Client: The target is UPF0282 protein Pars_1056 from Pyrobaculum arsenaticum: MEILPVGEESLGVRSMCLYVETRDVRILFDAGVSLAPRRFGLPPHPRELERARSVRGEIVRLAQQADIITVSHYHRDHFTPWYPSVYMATDGETYKKVYGGKKVLMKSPADLNWSQRRRHYGLAKALQEAGAKAVYADGGEWRIGGTVIRASPPLWHGPAGSKTGRVIAFAVSDGEERLVFVPDVEGPVEPEPVAFLEEVKPTVVVVGGPPTYLGWELERALQRLTEIIDIGPHTLVLAHHLLRDLAWREKIEAVLQRAEKRGVRVATYAGLLGRKDELLEAMRRDLYAAEPAAAQPAEEGIDEGD

The starting nanobody, numbered sequentially, is: QVQLVESGGALVQPGGSLRLSCAASGFTFSEYAMRWYRQAPGKEREWVAGISSYGSYTSYEDSVKGRFTISRDDARNTVYLQMNSLKPEDTAVYYCAAYRYDSSGSYYDYWGQGTQVTVSS

In silico complex, binder last:
Amino acid sequence: MEILPVGEESLGVRSMCLYVETRDVRILFDAGVSLAPRRFGLPPHPRELERARSVRGEIVRLAQQADIITVSHYHRDHFTPWYPSVYMATDGETYKKVYGGKKVLMKSPADLNWSQRRRHYGLAKALQEAGAKAVYADGGEWRIGGTVIRASPPLWHGPAGSKTGRVIAFAVSDGEERLVFVPDVEGPVEPEPVAFLEEVKPTVVVVGGPPTYLGWELERALQRLTEIIDIGPHTLVLAHHLLRDLAWREKIEAVLQRAEKRGVRVATYAGLLGRKDELLEAMRRDLYAAEPAAAQPAEEGIDEGD
Amino acid sequence: QVQLVESGGALVQPGGSLRLSCAASGFTFSEYAMRWYRQAPGKEREWVAGISSYGSYTSYEDSVKGRFTISRDDARNTVYLQMNSLKPEDTAVYYCAAYRYDSSGSYYDYWGQGTQVTVSS
């Protein structure tokens, strides 16, 4: 199994995009990238804009190689939009390059809030126009040669009842490795993501970590992360929300110590690539402090944000 | 009291090199990004180079890219500008500045008095 990190906060953008290749199938998980339109009272820095364009280019390139593309949920950093966006680095044709002719495993529209329902509707129409083969993946299983792909039932995006809604996780097994992609569970906080992982018994876990910069539910998330370590993967990838915080390592120090004791490697996407973390959103004030910002590009084609 | 003191300005020939230093005191140096500006006679002060408080992000004005290198030594509270392949157009008073942004997007800055660099045959 080959695992290639594509986009994440440690690579300078909002994303969890991951490319996985087995002998039988090539999968692009959550082909999305975005930038926070406002952080610390500041818009994206030119450095962040350049990085978003670079990551989008890689997403497009890898999507063309992929057999299957996932949509775990309907947040803009987890799919490619059908409209131009400066902060998502798209033009009006990008979605066709990403989804054209592809099998798309996507979360069911059940129990979506109003904004997610609109995004689902727009994306479903765009996938049809691109000639994609979209399937609602919740709880499903697919066998492709010696590779098994499994989707979880809906899991909470953070605490139960959260307005952020629900996501699906994906497990991929090729007989040697068992990778589970668990986006945007914010830790996790709820026990159900851990129960799914216990059932799969993964060798590699890629999880959307707690939003330490917001301070929400950290104690519960640390407990869940400890439970995940105790399942015994050889690698735990902590991704996404926690990497919006320069102090993330300090805030999860107990989890890192337990992982060390248990021989579990903890990495970011950048760490998997042998690179230093470049937490550009968390550094936004420092980027502006080092370099005077010229006038920002207009947000053409974006109706408003998140 | 806050002080930024530049040094190392000199008269040099075109193609020559200089290293400017800026010694800081009176504030927590490691919390600030550092910048170099320059001002030629009759012109507005312009940004030349910057380095983040982490030291991992550097940025340069286009006309100095590949010729100038900014660096910092937090143990000595000092920022440097290594200037190579100097041109007459680089003639200016060079200023050191310290910048920090707060959580609201407001910023705080400190400035040095400047050091003269003259590039002439």
């Amino acid at each position: 199994m080959e695992i290639l990190p594509v986009g994440e906060e440690s690579l300078g953008v909002r994303s969890m995009c991951l490319y996985v290749e087995t002998r039988d199938v090539r999968i692009l998980f959550d082909a999305g990238v975005s930038l926070a339109p406002r952080r610390f009272g500041l818009p994206p820095h030119p450095r962040e804009l350049e990085r978003a364009r670079s990551v989008r280019g890689e997403i497009v390139r890898l999507a063309q190689q992929a057999d299957i593309i996932t949509v775990s949920h309907y947040h803009r950093d987890h799919f490619t939009p059908w409209y131009p966006s400066v902060y998502m680095a798209t033009d009006g044709e990008t979605y066709k390059k990403v989804y054209g002719g592809k099998k798309v495993l996507m979360k069911s529209p059940a129990d979506l809030n109003w904004s997610q329902r609109r995004r689902h509707y727009g994306l479903a129409k765009a996938l049809q126009e691109a000639g994609a083969k979209a399937v609602y993946a919740d709880g499903g299983e697919w066998r492709i040669g010696g590779t098994v792909i499994r989707a979880s039932p809906p899991l909470w995006h953070g605490p139960a009842g959260s307005k952020t809604g629900r996501v699906i996780a994906f497990a991929v097994s090729d007989g040697e490795e068992r990778l589970v992609f668990v986006p945007d569970v914010e830790g996790p906080v709820e026990p159900e993501p851990v129960a799914f992982l216990e059932e799969v018994k993964p060798t590699v876990v890629v999880v959307g970590g707690p939003p330490t910069y917001l301070g929400w539910e950290l104690e519960r998330a640390l407990q869940r992360l400890t439970e995940i370590i105790d399942i015994g993967p050889h690698t735990l990838v902590l991704a996404h929300h926690l990497l919006r915080d320069l102090a993330w390592r300090e805030k999860i120090e107990a989890v890192l110590q337990r992982a060390e004791k248990r021989g579990v490697r903890v990495a970011t996407y950048a760490g998997l690539l042998g690179r230093k973390d470049e937490l550009l959103e968390a550094m936004r004030r420092d980027l502006y402090a080092a370099e005077p910002a010229a006038a920002q590009p207009a947000e053409e084609g974006i109706d408003e944000g998140d | 009291q806050v002080q930024l003191v530049e040094s190392g300005g000199a008269l040099v020939q075109p193609g020559g090199s200089l290293r400017l230093s800026c010694a800081a005191s009176g504030f927590t140096f490691s919390e600030y990004a550092m910048r170099w500006y320059r001002q030629a006679p009759g012109k507005e002060r312009e940004w030349v180079a910057g380095i983040s408080s982490y030291g991992s992000y550097t940025s340069y004005e286009d006309s100095v890219k590949g010729r100038f290198t900014i660096s910092r030594d937090d143990a000595r509270n000092t920022v440097y500008l290594q200037m190579n392949s100097l041109k007459p157009e680089d003639t200016a008073v060079y200023y050191c500045a310290a910048y920090r942004y707060d959580s609201s997007g407001s910023y705080y800055d400190y400035w040095g008095q400047g050091t003269q660099v003259t590039v002439s045959s």

Consultant: All structures and binding effects here are computed rather than measured, and may be mistaken.

Client: The first candidate changes serine 53 to histidine, arginine 100 to isoleucine and tyrosine 101 to glutamine. In CDR2, Ser53 hydrogen-bonds to target Asp286. In CDR3, Arg100 grazes target Ala289, while Tyr101 rests against target Leu42, Arg285, Tyr288 and Ala289. Is this deleterious to binding?

Consultant: Yes, severely, by prediction. No reliable pose emerges. Losing the hydrogen bonds and aromatic packing could explain it, though no substitution is isolated.

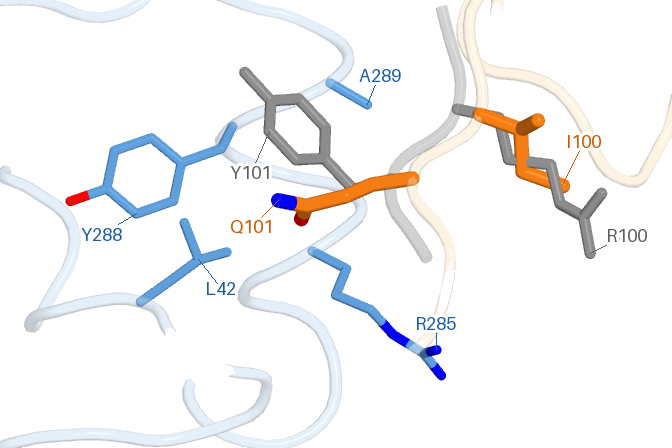
Tyrosine 101 to glutamine and arginine 100 to isoleucine (old gray, new orange), with target Leu42, Arg285, Tyr288 and Ala289 (blue). These views use one predicted model apiece and draw its polar contacts as dashes; only those that persist from model to model count as bonds in the text.

Client: Any binding benefit from tyrosine 54 to arginine with arginine 100 to tyrosine? Tyr54, in CDR2, lies against target Leu246 and Met283.

Consultant: None; the pair is a large predicted liability. The nanobody finds no convincing placement, perhaps because a charge suits that hydrophobic patch poorly.

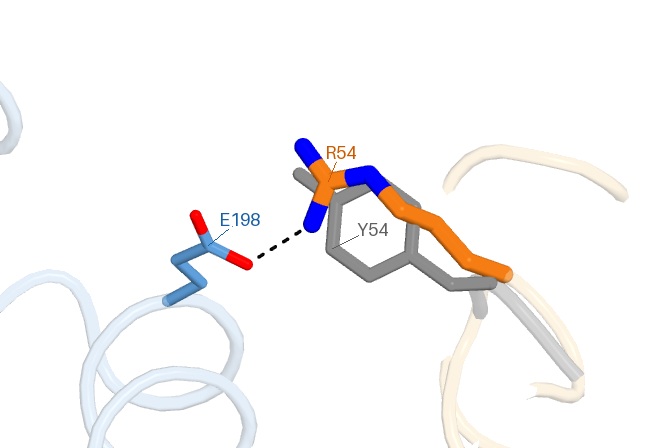
Tyrosine 54 to arginine, with target Glu198 and the old binder overlaid on the new pose.

Client: Would tyrosine 57 to arginine with tyrosine 101 to valine tighten or loosen the grip? Tyr57, in CDR2, contacts target Arg47, Leu287 and Ala290 and hydrogen-bonds to Glu291.

Consultant: Loosen it greatly, the predictions say, leaving no dependable pose. Removing both rings probably strips away too much packing surface. The starting design remains the incumbent.

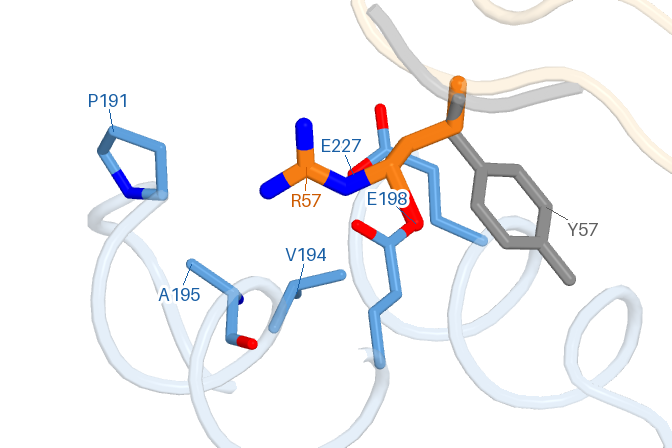
Tyrosine 57 to arginine, with target Val194, Glu198 and Glu227 and the old binder overlaid on the new pose.

Client: What do serine 53 to arginine, tyrosine 54 to serine and arginine 100 to tyrosine do to affinity? The old residues meet target Asp286, the Leu246 and Met283 patch, and, faintly, Ala289.

Consultant: They raise predicted affinity, making this the incumbent. Binder Arg53 forms a salt bridge with target Asp286, despite the like charge of Arg285 nearby. Binder Ser54 and Tyr100 make no lasting contact, so the bridge is a plausible but unproven cause.

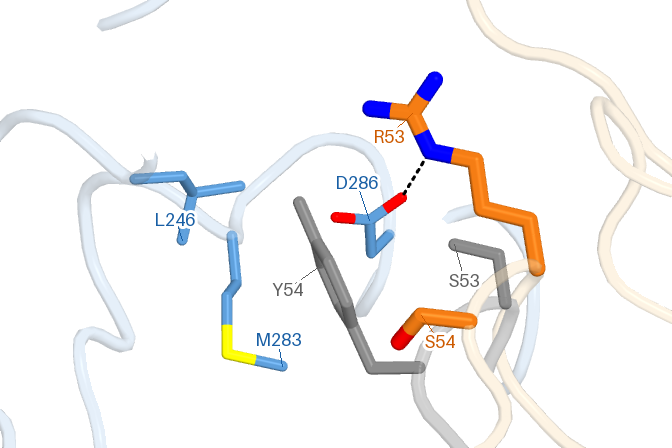
Serine 53 to arginine and tyrosine 54 to serine, with target Leu246, Met283 and Asp286.

Client: Next come serine 54 to glycine and, in CDR3, serine 103 to glutamate and tyrosine 108 to phenylalanine. Only Ser103 reaches the target, brushing Phe40, Gly41 and Arg285. Are these deleterious?

Consultant: No, they are predicted to be about neutral, and the incumbent stays. Binder Glu103 brushes the same residues, and the other two remain out of contact. Elsewhere, binder Tyr57 loses a hydrogen bond to target Arg47.

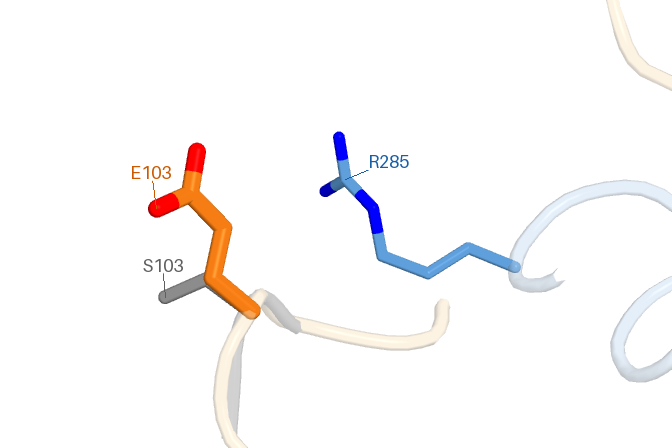
Serine 103 to glutamate, with target Arg285.

Client: Any benefit from pairing serine 103 to glutamate with alanine 33 to glycine? Ala33, in CDR1, sits against target Ala289 and Ala290.

Consultant: Yes, a slight predicted benefit, so both carry forward. Binder Gly33 only skims target Ala289, and Glu103 lightly touches target Phe40, Gly41 and Arg285. Glycine may give the target helix room, while glutamate may complement the arginine's charge, but these contacts don't settle it.

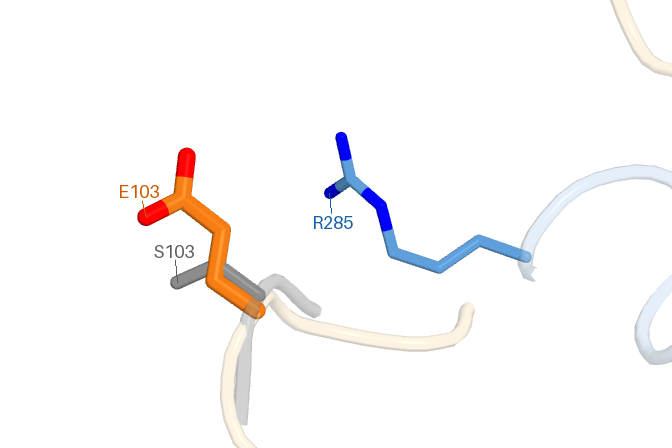
Serine 103 to glutamate, beside target Arg285.

Client: Would arginine 35 to tryptophan, glycine 50 to tyrosine and arginine 53 to lysine tighten or loosen the grip? Arg35, in CDR1, hydrogen-bonds to the target backbone at Tyr288 and Ala289 and contacts Ala290 and Pro292. Gly50, in CDR2, grazes target Ala290, and Arg53 holds the salt bridge.

Consultant: Loosen it sharply, as modelled. No credible pose remains. Tryptophan cannot reproduce arginine's spread of hydrogen bond donors, and the new rings may crowd the site.

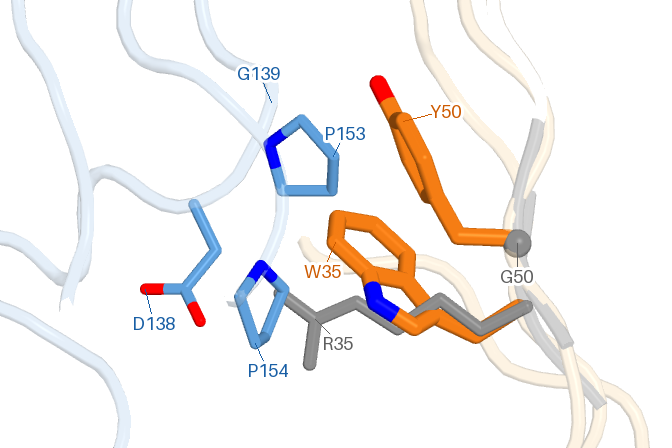
Arginine 35 to tryptophan and glycine 50 to tyrosine, with target Asp138, Gly139, Pro153 and Pro154 and the old binder overlaid on the new pose.

Client: What happens to affinity with arginine 35 to tryptophan, serine 56 to lysine, serine 59 to histidine and tyrosine 101 to histidine? In CDR2, Ser56 brushes target Met283 and Ser59 hydrogen-bonds to target Glu291. Binder Arg35 and Tyr101 both engage target Tyr288 and Ala289.

Consultant: Predicted affinity falls steeply. The placement becomes uncertain, probably because several anchors go at once.

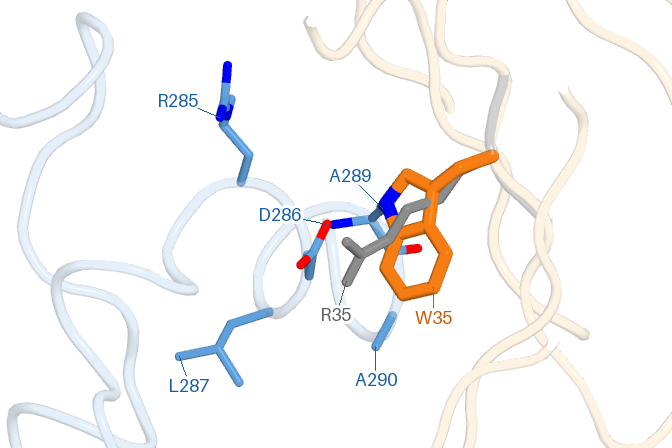
Arginine 35 to tryptophan, with target Arg285, Asp286, Leu287, Ala289 and Ala290 and the old binder overlaid on the new pose.

Client: Are glycine 33 to threonine, serine 54 to glycine and, in CDR3, serine 106 to threonine deleterious? Only Gly33 touches the target, faintly, at Ala289.

Consultant: Yes, strongly so in the predictions. Binder Thr33 presses against target Ala289 and Ala290, Tyr57 gains contact with target Met283, and Gly54 and Thr106 stay clear. Added contact need not help: a branched side chain may fit poorly against the helix.

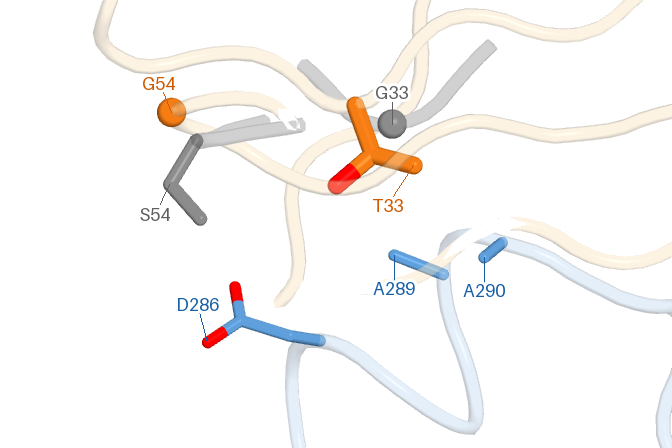
Glycine 33 to threonine and serine 54 to glycine, with target Asp286, Ala289 and Ala290.

Client: Any benefit from serine 54 to glycine, serine 56 to threonine, lysine 65 to arginine and serine 106 to threonine? Framework Lys65 sits near target Arg47, Ser56 skims target Met283, and the others lack stable contacts.

Consultant: Yes, a small predicted benefit, giving a new incumbent. Binder Thr56 still skims Met283, while Gly54, Arg65 and Thr106 make no persistent contact. Repulsion from target Arg47 may ease. Since Gly54 and Thr106 are tolerated here, Thr33 becomes the likely culprit in the previous candidate.

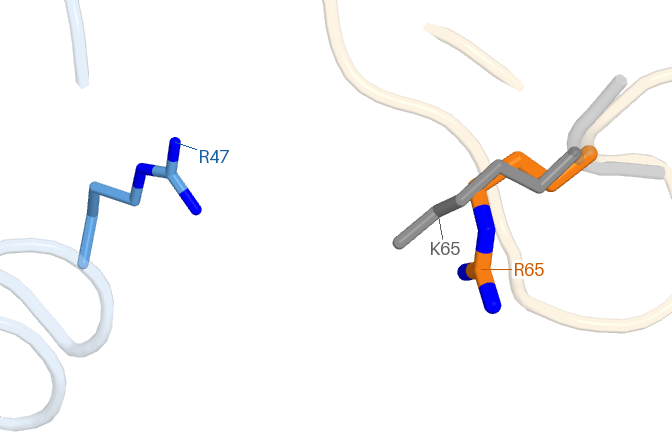
Lysine 65 to arginine, with target Arg47.

Client: Would isoleucine 51 to tryptophan tighten or loosen the grip? This CDR2 residue only just reaches target Ala290.

Consultant: The expected grip is far looser. No trustworthy pose appears. This position usually faces the nanobody's core, so extra bulk may distort CDR2.

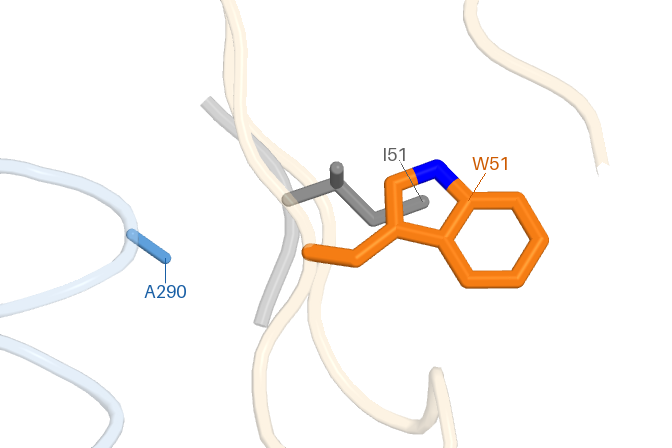
Isoleucine 51 to tryptophan, with target Ala290.

Client: What do framework glutamate 61 to lysine and threonine 106 to lysine do to affinity? Neither old residue holds the target.

Consultant: They leave predicted affinity about the same, so the incumbent stands. Neither lysine engages the target, which probably explains the tolerance.

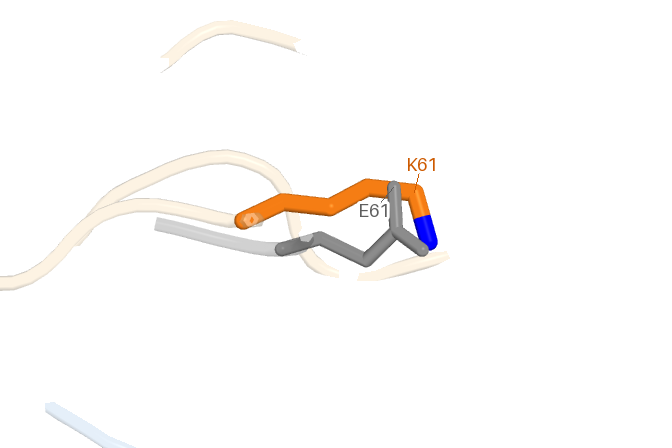
Glutamate 61 to lysine, with no target residue close enough to draw.

Client: Is serine 104 to threonine deleterious? Ser104, in CDR3, brushes target Phe40 and Gly41.

Consultant: Yes, the predicted loss is large. The pose becomes unreliable, which such light contacts hardly explain. Branching might disturb the turn that lets binder Gly105 hydrogen-bond to target Phe40.

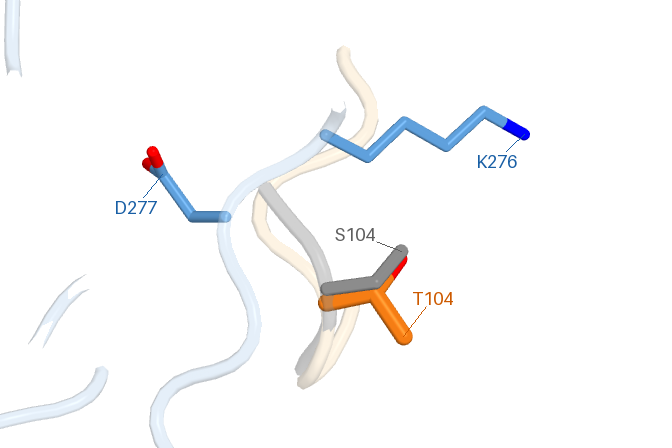
Serine 104 to threonine, with target Lys276 and Asp277 and the old binder overlaid on the new pose.

Client: Any benefit from returning glycine 54 to serine? Gly54 has no regular target contact.

Consultant: None; it is a major predicted liability. Serine makes no stable contact either, yet the pose changes. Earlier incumbents tolerate serine, so any need for glycine's flexibility seems to depend on the accompanying substitutions.

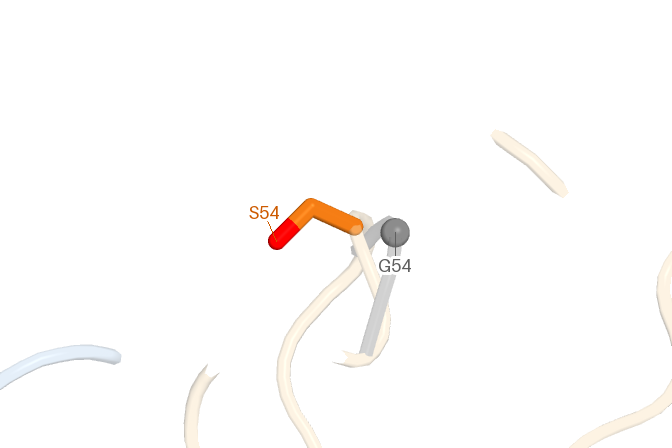
Glycine 54 to serine, with the old binder overlaid on the new pose and no target residue near enough to draw.

Client: Which design comes out best?

Consultant: The tenth candidate, with a confidently modelled interface and far better predicted binding than the start: QVQLVESGGALVQPGGSLRLSCAASGFTFSEYGMRWYRQAPGKEREWVAGISRGGTYTSYEDSVRGRFTISRDDARNTVYLQMNSLKPEDTAVYYCAAYYYDESGTYYDYWGQGTQVTVSS

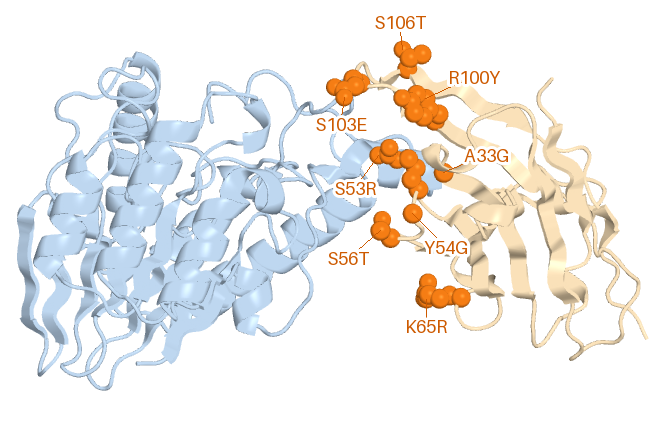
The final complex, target pale blue and binder pale orange, with side chains that differ from the start as orange spheres.

Client: What does this target want from a binder?

Consultant: The predictions favor a grip on the target's stretch from Arg285 to Pro292. Binder Arg35 and framework Trp47 donate hydrogen bonds to its backbone, while Tyr57, Tyr99 and Tyr101 supply aromatic packing. Binder Tyr57 and Ser59 offer hydroxyls to target Glu291, and Gly105 pairs backbones with target Phe40. Complementary charges complete the final interface: binder Arg53 bridges to target Asp286, with Ser52 packed alongside, and binder Glu103 bridges to target Arg285.

They also favor a small residue at binder position 33 and, in this setting, glycine at 54. They disfavor tryptophan at 51, threonine at 104, and combinations that replace Arg35, Tyr57 or Tyr101.